# Side-chain replacements in a minibinder against a heavy-metal-associated domain protein

The target is the heavy-metal-associated domain-containing protein of an Ignavibacteriota bacterium.

Target sequence: MALLFLQLVDAQDEPQRCTLNVKGMTCGGCVSRVKSAVSKLDGVQAVDVSLEKGIAEVTYTPAKLSQKDLIASIEKTGFSASLAEPPQEKKDKAEMEMPSSSEFDEARAKLQAGKEKLAKDGKYSCCISPSCNFCAIAMNMCPCGMNVTKGEPVCGECKGGWMSGYGAIPDIKPENVKIMPPDKAKMGYEMRAKMMNMAKPTKEKK

Starting binder sequence: NLFTDEEFDDLQEERIELEKEFHEKIYEQYQKDGKLNSEEFRRQYRREWRRYRRRLDRIVLMILIYLMQR

Computed backbone of the complex, before any changes:
């Protein structure tokens, strides 16, 4: 019961993406005006304006802001705006079918059990609370607790946690916590994906 | 299967873009503005980190669902 209510509230706060056709933009200054006007609205997370395509892609919080508000904001800058209907079948990637509530619950339980097993095996040592999920999935381990006590880098989720006040190890200053190089963390995840034998003919060569 | 191989690749790309957005754009922008030591930055950073973490955890759970299909 409580988990379902929390998920519904969180889903209302989840950012959504909206694509708008914007006609009349002819230069980079036009793009800047549209981006500035939309970014000032309460509830806008990100704005990407393409002069070449004549579109604005806006990530926003639906509980705070409607699509009509986005259109009105752009029209106040002097350009015509309308909703672009996403291609339904062609852009399946952007509208990927979401797992059910029960599928998410099952995955959470397996993730928690997996983290507990890794911890029992001495492979899961996290430095923030609540503990990170990224390392468990991407690397099948979490060295961040040991690393931070030795002055070694931690993953990006843990670094953000330290800077936000969620560090769980005493006597460590958040500003002194080192972050793992982004390409190293990316490579670890890509290596795990390759071990899953996911060689795909539809990669980027199409 | 819940996810195709193509959907799994899309989730990984979304994860990578999310990490870039948080760590490279948000942190670097505040550094350029000279705001890293302000109370305003600390409040905004915590808010953005919580948002980033929720989106990351959602992506991680979807990847786990894909792995469980094996």
């Amino acid at each position: 019961m409580a988990l379902l209510f929390l998920q519904l509230v969180d889903a209302q706060d989840e950012p959504q993406r909206c694509t708008l056709n914007v006609k009349g933009m002819t230069c980079g200054g036009c793009v800047s005006r549209v981006k500035s006007a939309v970014s000032k609205l309460d509830g806008v997370q990100a704005v990407d304006v393409s002069l070449e395509k004549g579109i604005a892609e806006v990530t926003y919080t639906p509980a705070k802001l409607s699509q009509k508000d986005l259109i009105a904001s752009i029209e106040k800058t002097g350009f015509s705006a309308s909703l672009a209907e996403p291609p339904q079948e062609k852009k399946d990637k952007a509208e990927m079918e979401m797992p059910s509530s029960s599928e998410f619950d099952e995955a959470r339980a397996k993730l928690q059990a997996g983290k507990e097993k890794l911890a029992k095996d001495g492979k899961y040592s996290c430095c923030i609370s609540p503990s990170c999920n990224f390392c468990a999935i991407a690397m099948n381990m979490c060295p961040c607790g040991m690393n931070v006590t030795k002055g070694e880098p931690v993953c990006g989720e843990c670094k953000g946690g330290w800077m936000s006040g969620y560090g769980a190890i005493p006597d460590i200053k958040p500003e002194n916590v080192k972050i793992m190089p982004p390409d190293k963390a990316k490579m670890g995840y890509e290596m795990r994906a390759k071990m899953m034998n996911m060689a795909k003919p539809t990669k980027e060569k199409k | 299967n819940l996810f195709t191989d193509e959907e799994f690749d899309d989730l990984q790309e979304e994860r990578i873009e999310l990490e870039k957005e948080f760590h490279e754009k948000i942190y670097e922008q505040y550094q350029k503005d000279g705001k890293l030591n302000s109370e305003e930055f600390r409040r905004q950073y915590r808010r953005e980190w919580r948002r980033y973490r929720r989106r990351l955890d959602r992506i991680v759970l979807m990847i786990l669902i894909y792995l469980m299909q094996r």

All structures and binding outcomes here are computed rather than measured.

## 1. H23N/L64Y

In the H23N/L64Y variant, predicted recognition of the target improves over the starting design. On binder helix 2, Tyr64 keeps leucine's contacts with target Ala107, Leu111 and Ile137, and its longer side chain also reaches Lys110. On helix 1, Asn23 retains histidine's hydrogen bond to the target's Gly156 backbone but gives up its packing. The pose shifts, and either replacement could be responsible. Both are carried forward.

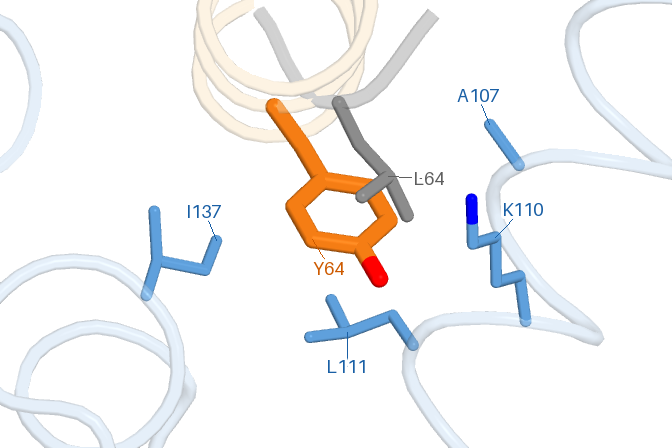
L64Y, with the old side chain gray, the new one orange, and target Ala107, Lys110, Leu111 and Ile137 blue. Each close-up shows one of several predicted models, with close polar atoms joined by dashes; the text follows the consensus of the predictions, so the two can differ.

## 2. F3E/Y52H

For F3E/Y52H, the computed verdict is neutral. In the binder's N-terminal loop, glutamate forfeits phenylalanine's packing against target Met96 and Pro99. On helix 2, His52 hydrogen-bonds to target Glu157, which tyrosine only grazed, while binder Arg53 loses its salt bridge to that residue. Gains and losses may cancel, and neither replacement is kept.

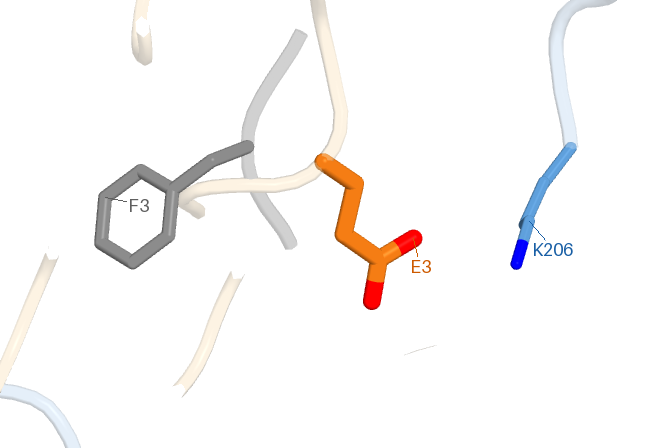
F3E, shown with target Lys206.

## 3. E7D

Versus the running best, the E7D variant is predicted to be the stronger binder. This helix 1 side chain becomes one methylene shorter, keeping its charge and its contact with target Met96. As the pose shifts, binder Phe8 meets target Ala193 and binder Trp49 hydrogen-bonds to the target's Gly160 backbone, so the benefit may be indirect. Asp7 is retained.

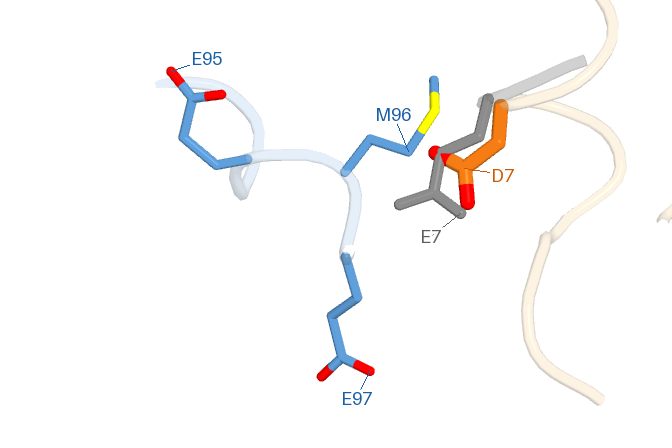
E7D beside target Glu95, Met96 and Glu97.

## 4. F22Y/Q69E

Relative to the running best, F22Y/Q69E leaves the modelled association about the same. Binder position 22, on helix 1, exchanges packing against target Gly160 for a hydrogen bond to Ser164, while binder Asn23 loses its bond to the target backbone. Position 69, ending helix 2, only brushes target Lys200 with either side chain. The running best stands.

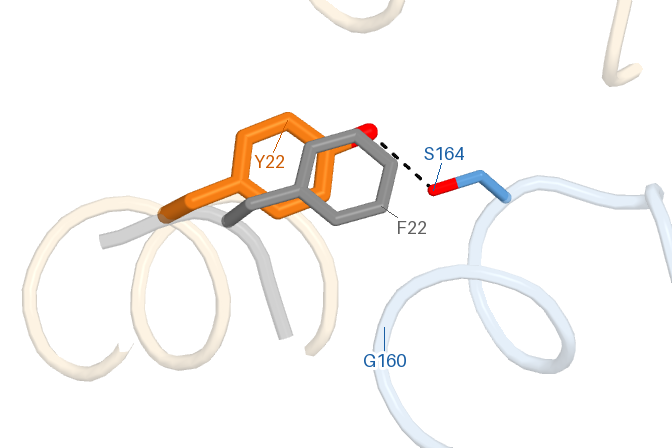
F22Y with target Gly160 and Ser164.

## 5. F3L/M62E

The prediction for F3L/M62E is a loss in affinity. Leucine in the binder's loop fails to hold Phe3's contacts with target Met96 and Pro99. On helix 2, Glu62 stays against target Pro99 and Phe104 but loses Met98. A smaller side chain and a new charge both plausibly suit this nonpolar patch poorly. Both are discarded.

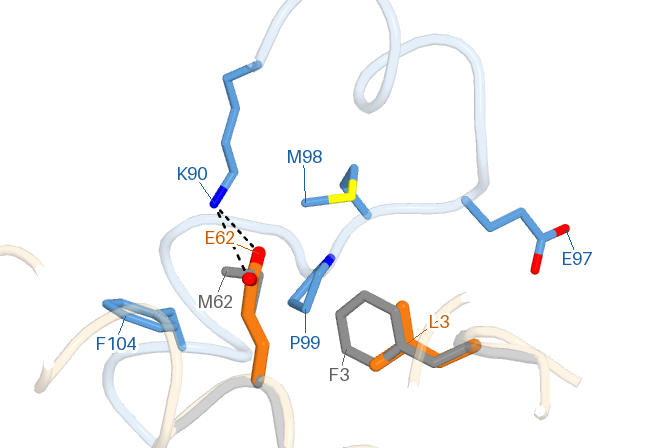
F3L/M62E with target Lys90, Glu97, Met98, Pro99 and Phe104.

## 6. I16F/F22Y

Introducing I16F/F22Y into the binder raises its predicted affinity. On helix 1, Ile16 touched target Pro182 and Lys186; in the shifted pose, the broader Phe16 spans Lys186, Tyr189 and Glu190. Binder Tyr22 moves from target Gly160 to Gly156 and Glu157. The neutral result of variant 4 hints that Phe16 matters more, although neither replacement is isolated. Both join the running best.

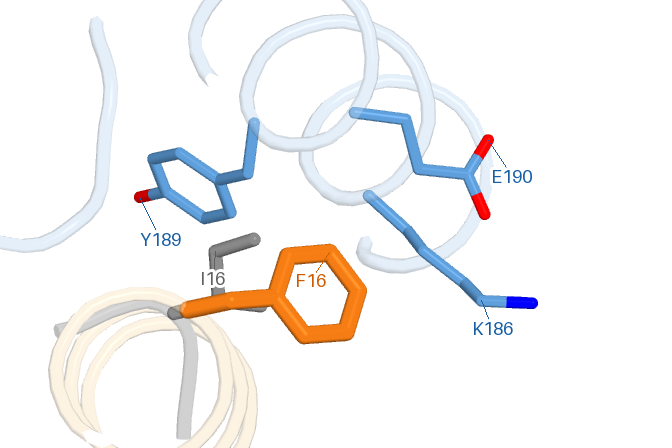
I16F with target Lys186, Tyr189 and Glu190.

## 7. F3Y/R53E

In the F3Y/R53E variant, predicted recognition is far poorer than in the running best. Binder Tyr3 preserves the ring's packing and adds a hydrogen bond to the target's Glu97 backbone. On helix 2, Arg53 had bonded to the backbone of target Pro130 and Ser131 and formed a salt bridge with Glu157. Glutamate loses all of this and may be repelled by Glu157, making it the likelier cause. The pair is dropped.

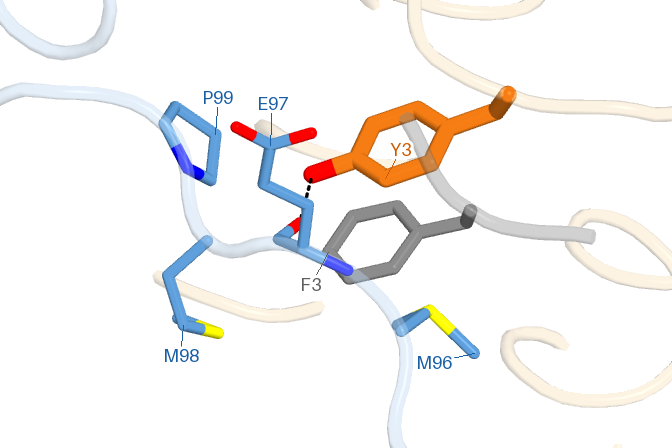
F3Y alongside target Met96, Glu97, Met98 and Pro99.

## 8. F3Y/V60Q

For F3Y/V60Q, the computed verdict is a gain. Binder Tyr3 makes the same contacts as in variant 7, which further implicates R53E in that loss. On helix 2, Val60 lay against target Asn133 and Phe134; glutamine keeps Phe134 and hydrogen-bonds to Glu157, a natural partner for an amide. Either new bond could contribute, and both replacements are kept.

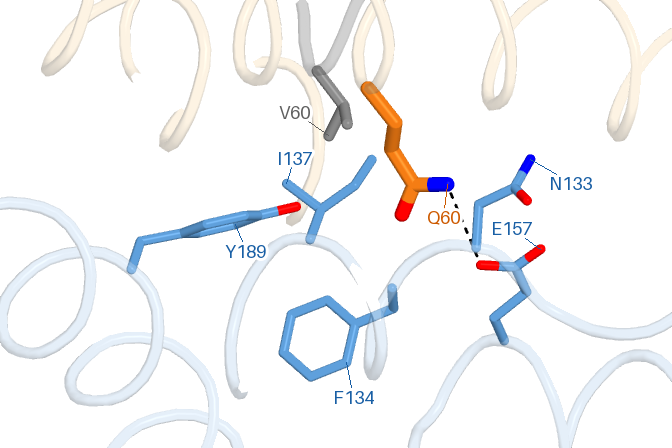
V60Q among target Asn133, Phe134, Ile137, Glu157 and Tyr189.

## 9. R15L/R58M

Versus the running best, R15L/R58M is expected to be the weaker binder. On helix 1, Leu15 still touches target Phe134 but lacks arginine's packing and hydrogen bond with Tyr189. On helix 2, Met58 keeps target Phe104 and adds Met98. The loss at Tyr189 may outweigh that extra packing, and neither replacement is adopted.

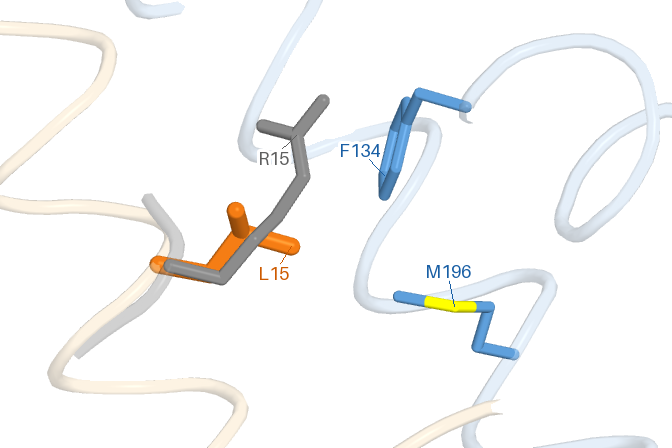
R15L with target Phe134 and Met196.

## 10. F8I/I63E

Relative to the running best, F8I/I63E weakens the modelled association. On helix 1, the smaller Ile8 keeps target Tyr189 but loses Ala193. On helix 2, Glu63 still lies against Tyr189 and gains a hydrogen bond through its own backbone. Reduced packing or the cost of partly burying a charge could explain the result. The running best is unchanged.

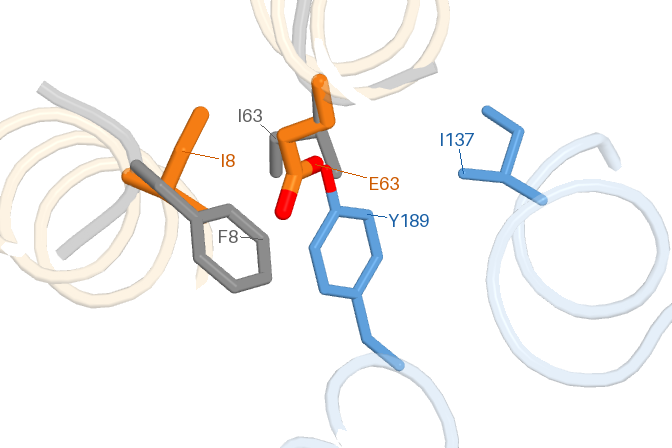
F8I/I63E with target Ile137 and Tyr189.

## 11. D10R/F16H

The prediction for D10R/F16H is a large loss in affinity. On helix 1, Arg10 rests against target Met96, which aspartate scarcely reached. Binder Phe16 in the running best contacts target Phe134, Ala185, Lys186 and Tyr189, whereas histidine makes no lasting contact. Its smaller, more polar ring seems a poor match for this site. Neither replacement is kept.

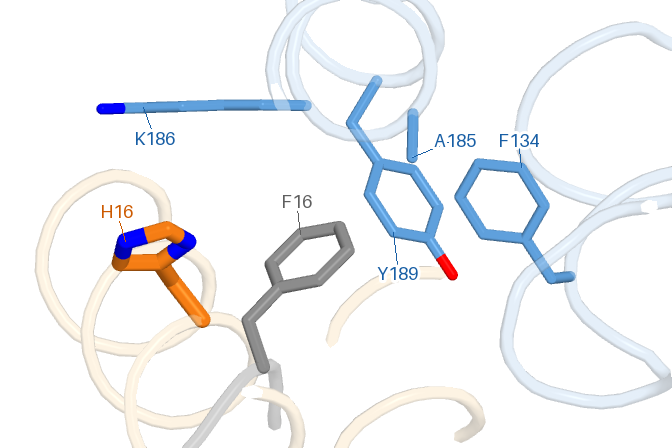
F16H with target Phe134, Ala185, Lys186 and Tyr189.

## 12. R15A

Introducing R15A into the binder lowers its predicted affinity. Like leucine in variant 9, alanine keeps target Phe134 but loses Tyr189, and the pose shifts so that binder Phe8 also leaves that tyrosine. This single replacement suggests that arginine's reach and hydrogen bonding help seat helix 1. Arg15 stays.

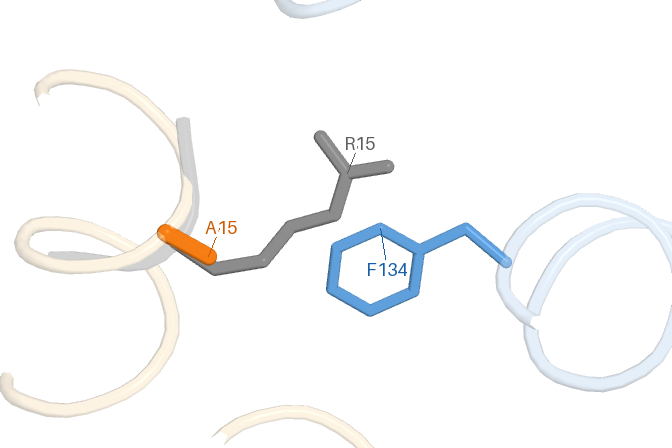
R15A beside target Phe134.

## 13. R42N

In the R42N variant, predicted recognition is poorer than in the running best. On helix 2, Arg42 bonds to the target's Gly165 backbone and lies against Tyr166. The shorter asparagine instead bonds to target Lys159 and touches Met163. The pose shifts and binder Arg15 and Glu19 lose hydrogen bonds, which the new contacts apparently cannot offset. Arg42 is retained.

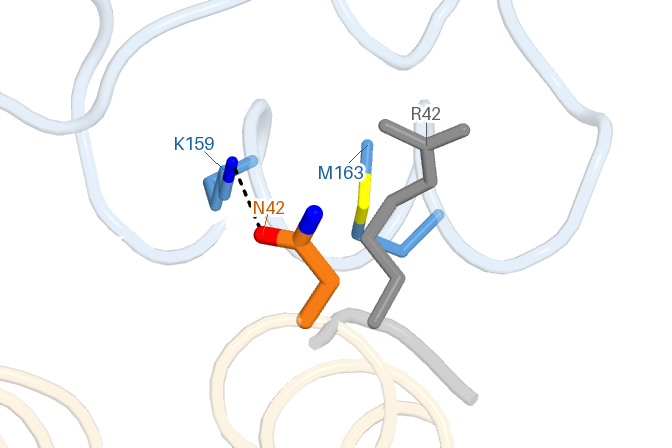
R42N with target Lys159 and Met163.

## 14. F16Q/Q60V

For F16Q/Q60V, the computed verdict is a large loss. Binder Gln16 gives up the ring's packing and merely skims target Pro182. Restoring valine at binder position 60 removes the bond to target Glu157 and leaves only contact with Asn133. Binder positions 15, 16 and 60 all lose target Phe134, so the damage may be shared. The variant is set aside.

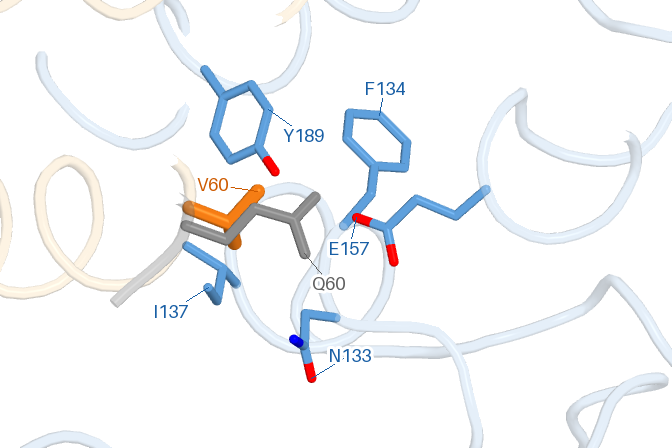
Q60V among target Asn133, Phe134, Ile137, Glu157 and Tyr189.

## 15. E13Q/F16M

Versus the running best, E13Q/F16M is predicted to be a far weaker binder. Position 13 on helix 1 has no stable target contact before or after. Binder Met16 keeps only target Lys186, and neighbouring Arg15 loses its contact with target Phe134 and its bond to Tyr189. Position 16 is the likelier cause, suggesting that hydrophobicity without a broad ring is insufficient. Neither replacement is adopted.

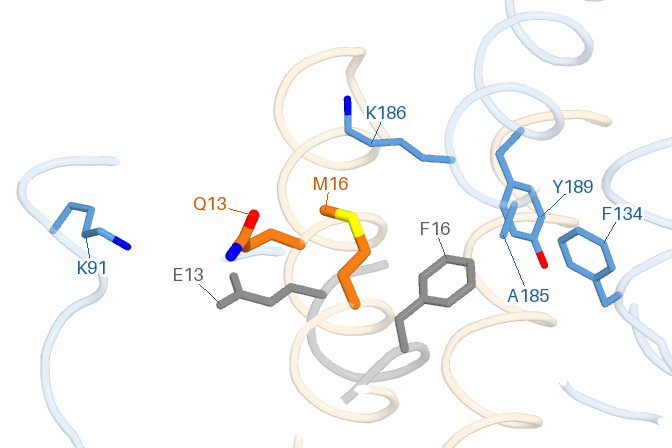
E13Q/F16M with target Lys91, Phe134, Ala185, Lys186 and Tyr189.

## The resulting design

Variant 8 is the overall best. It carries F3Y/E7D/I16F/F22Y/H23N/V60Q/L64Y and is predicted to bind far better than the starting design, with a confidently modelled interface.

Final binder sequence: NLYTDEDFDDLQEERFELEKEYNEKIYEQYQKDGKLNSEEFRRQYRREWRRYRRRLDRIQLMIYIYLMQR

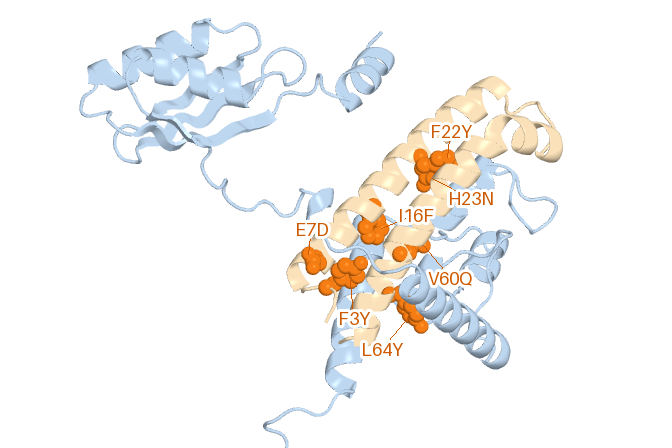
The final complex, with the target pale blue, the binder pale orange and the side chains that differ from the start as orange spheres.

## What the target wants from a binder

On binder helix 1, the predictions favor phenylalanine at position 16 and arginine at 15, both against target Phe134 and Tyr189, and the shorter acid, aspartate, at 7. On helix 2, they favor long hydrogen-bond donors: Arg42 for the target backbone, and Arg53 and Gln60 around target Glu157. Rings at binder positions 3, 8 and 64, with nonpolar Met62 and Ile63, supply further packing. Only the preferences at 7, 15 and 42 rest on single replacements; the others are inferred from pairs.

The predictions argue against shortening Arg15 or Arg42, and against histidine, glutamine or methionine at 16, each of which accompanies a large loss. They also disfavor variants with glutamate at 53, near an acidic target residue, or at 62 or 63, against largely nonpolar surfaces. A new contact offers little assurance when established packing or hydrogen bonds are lost along the way.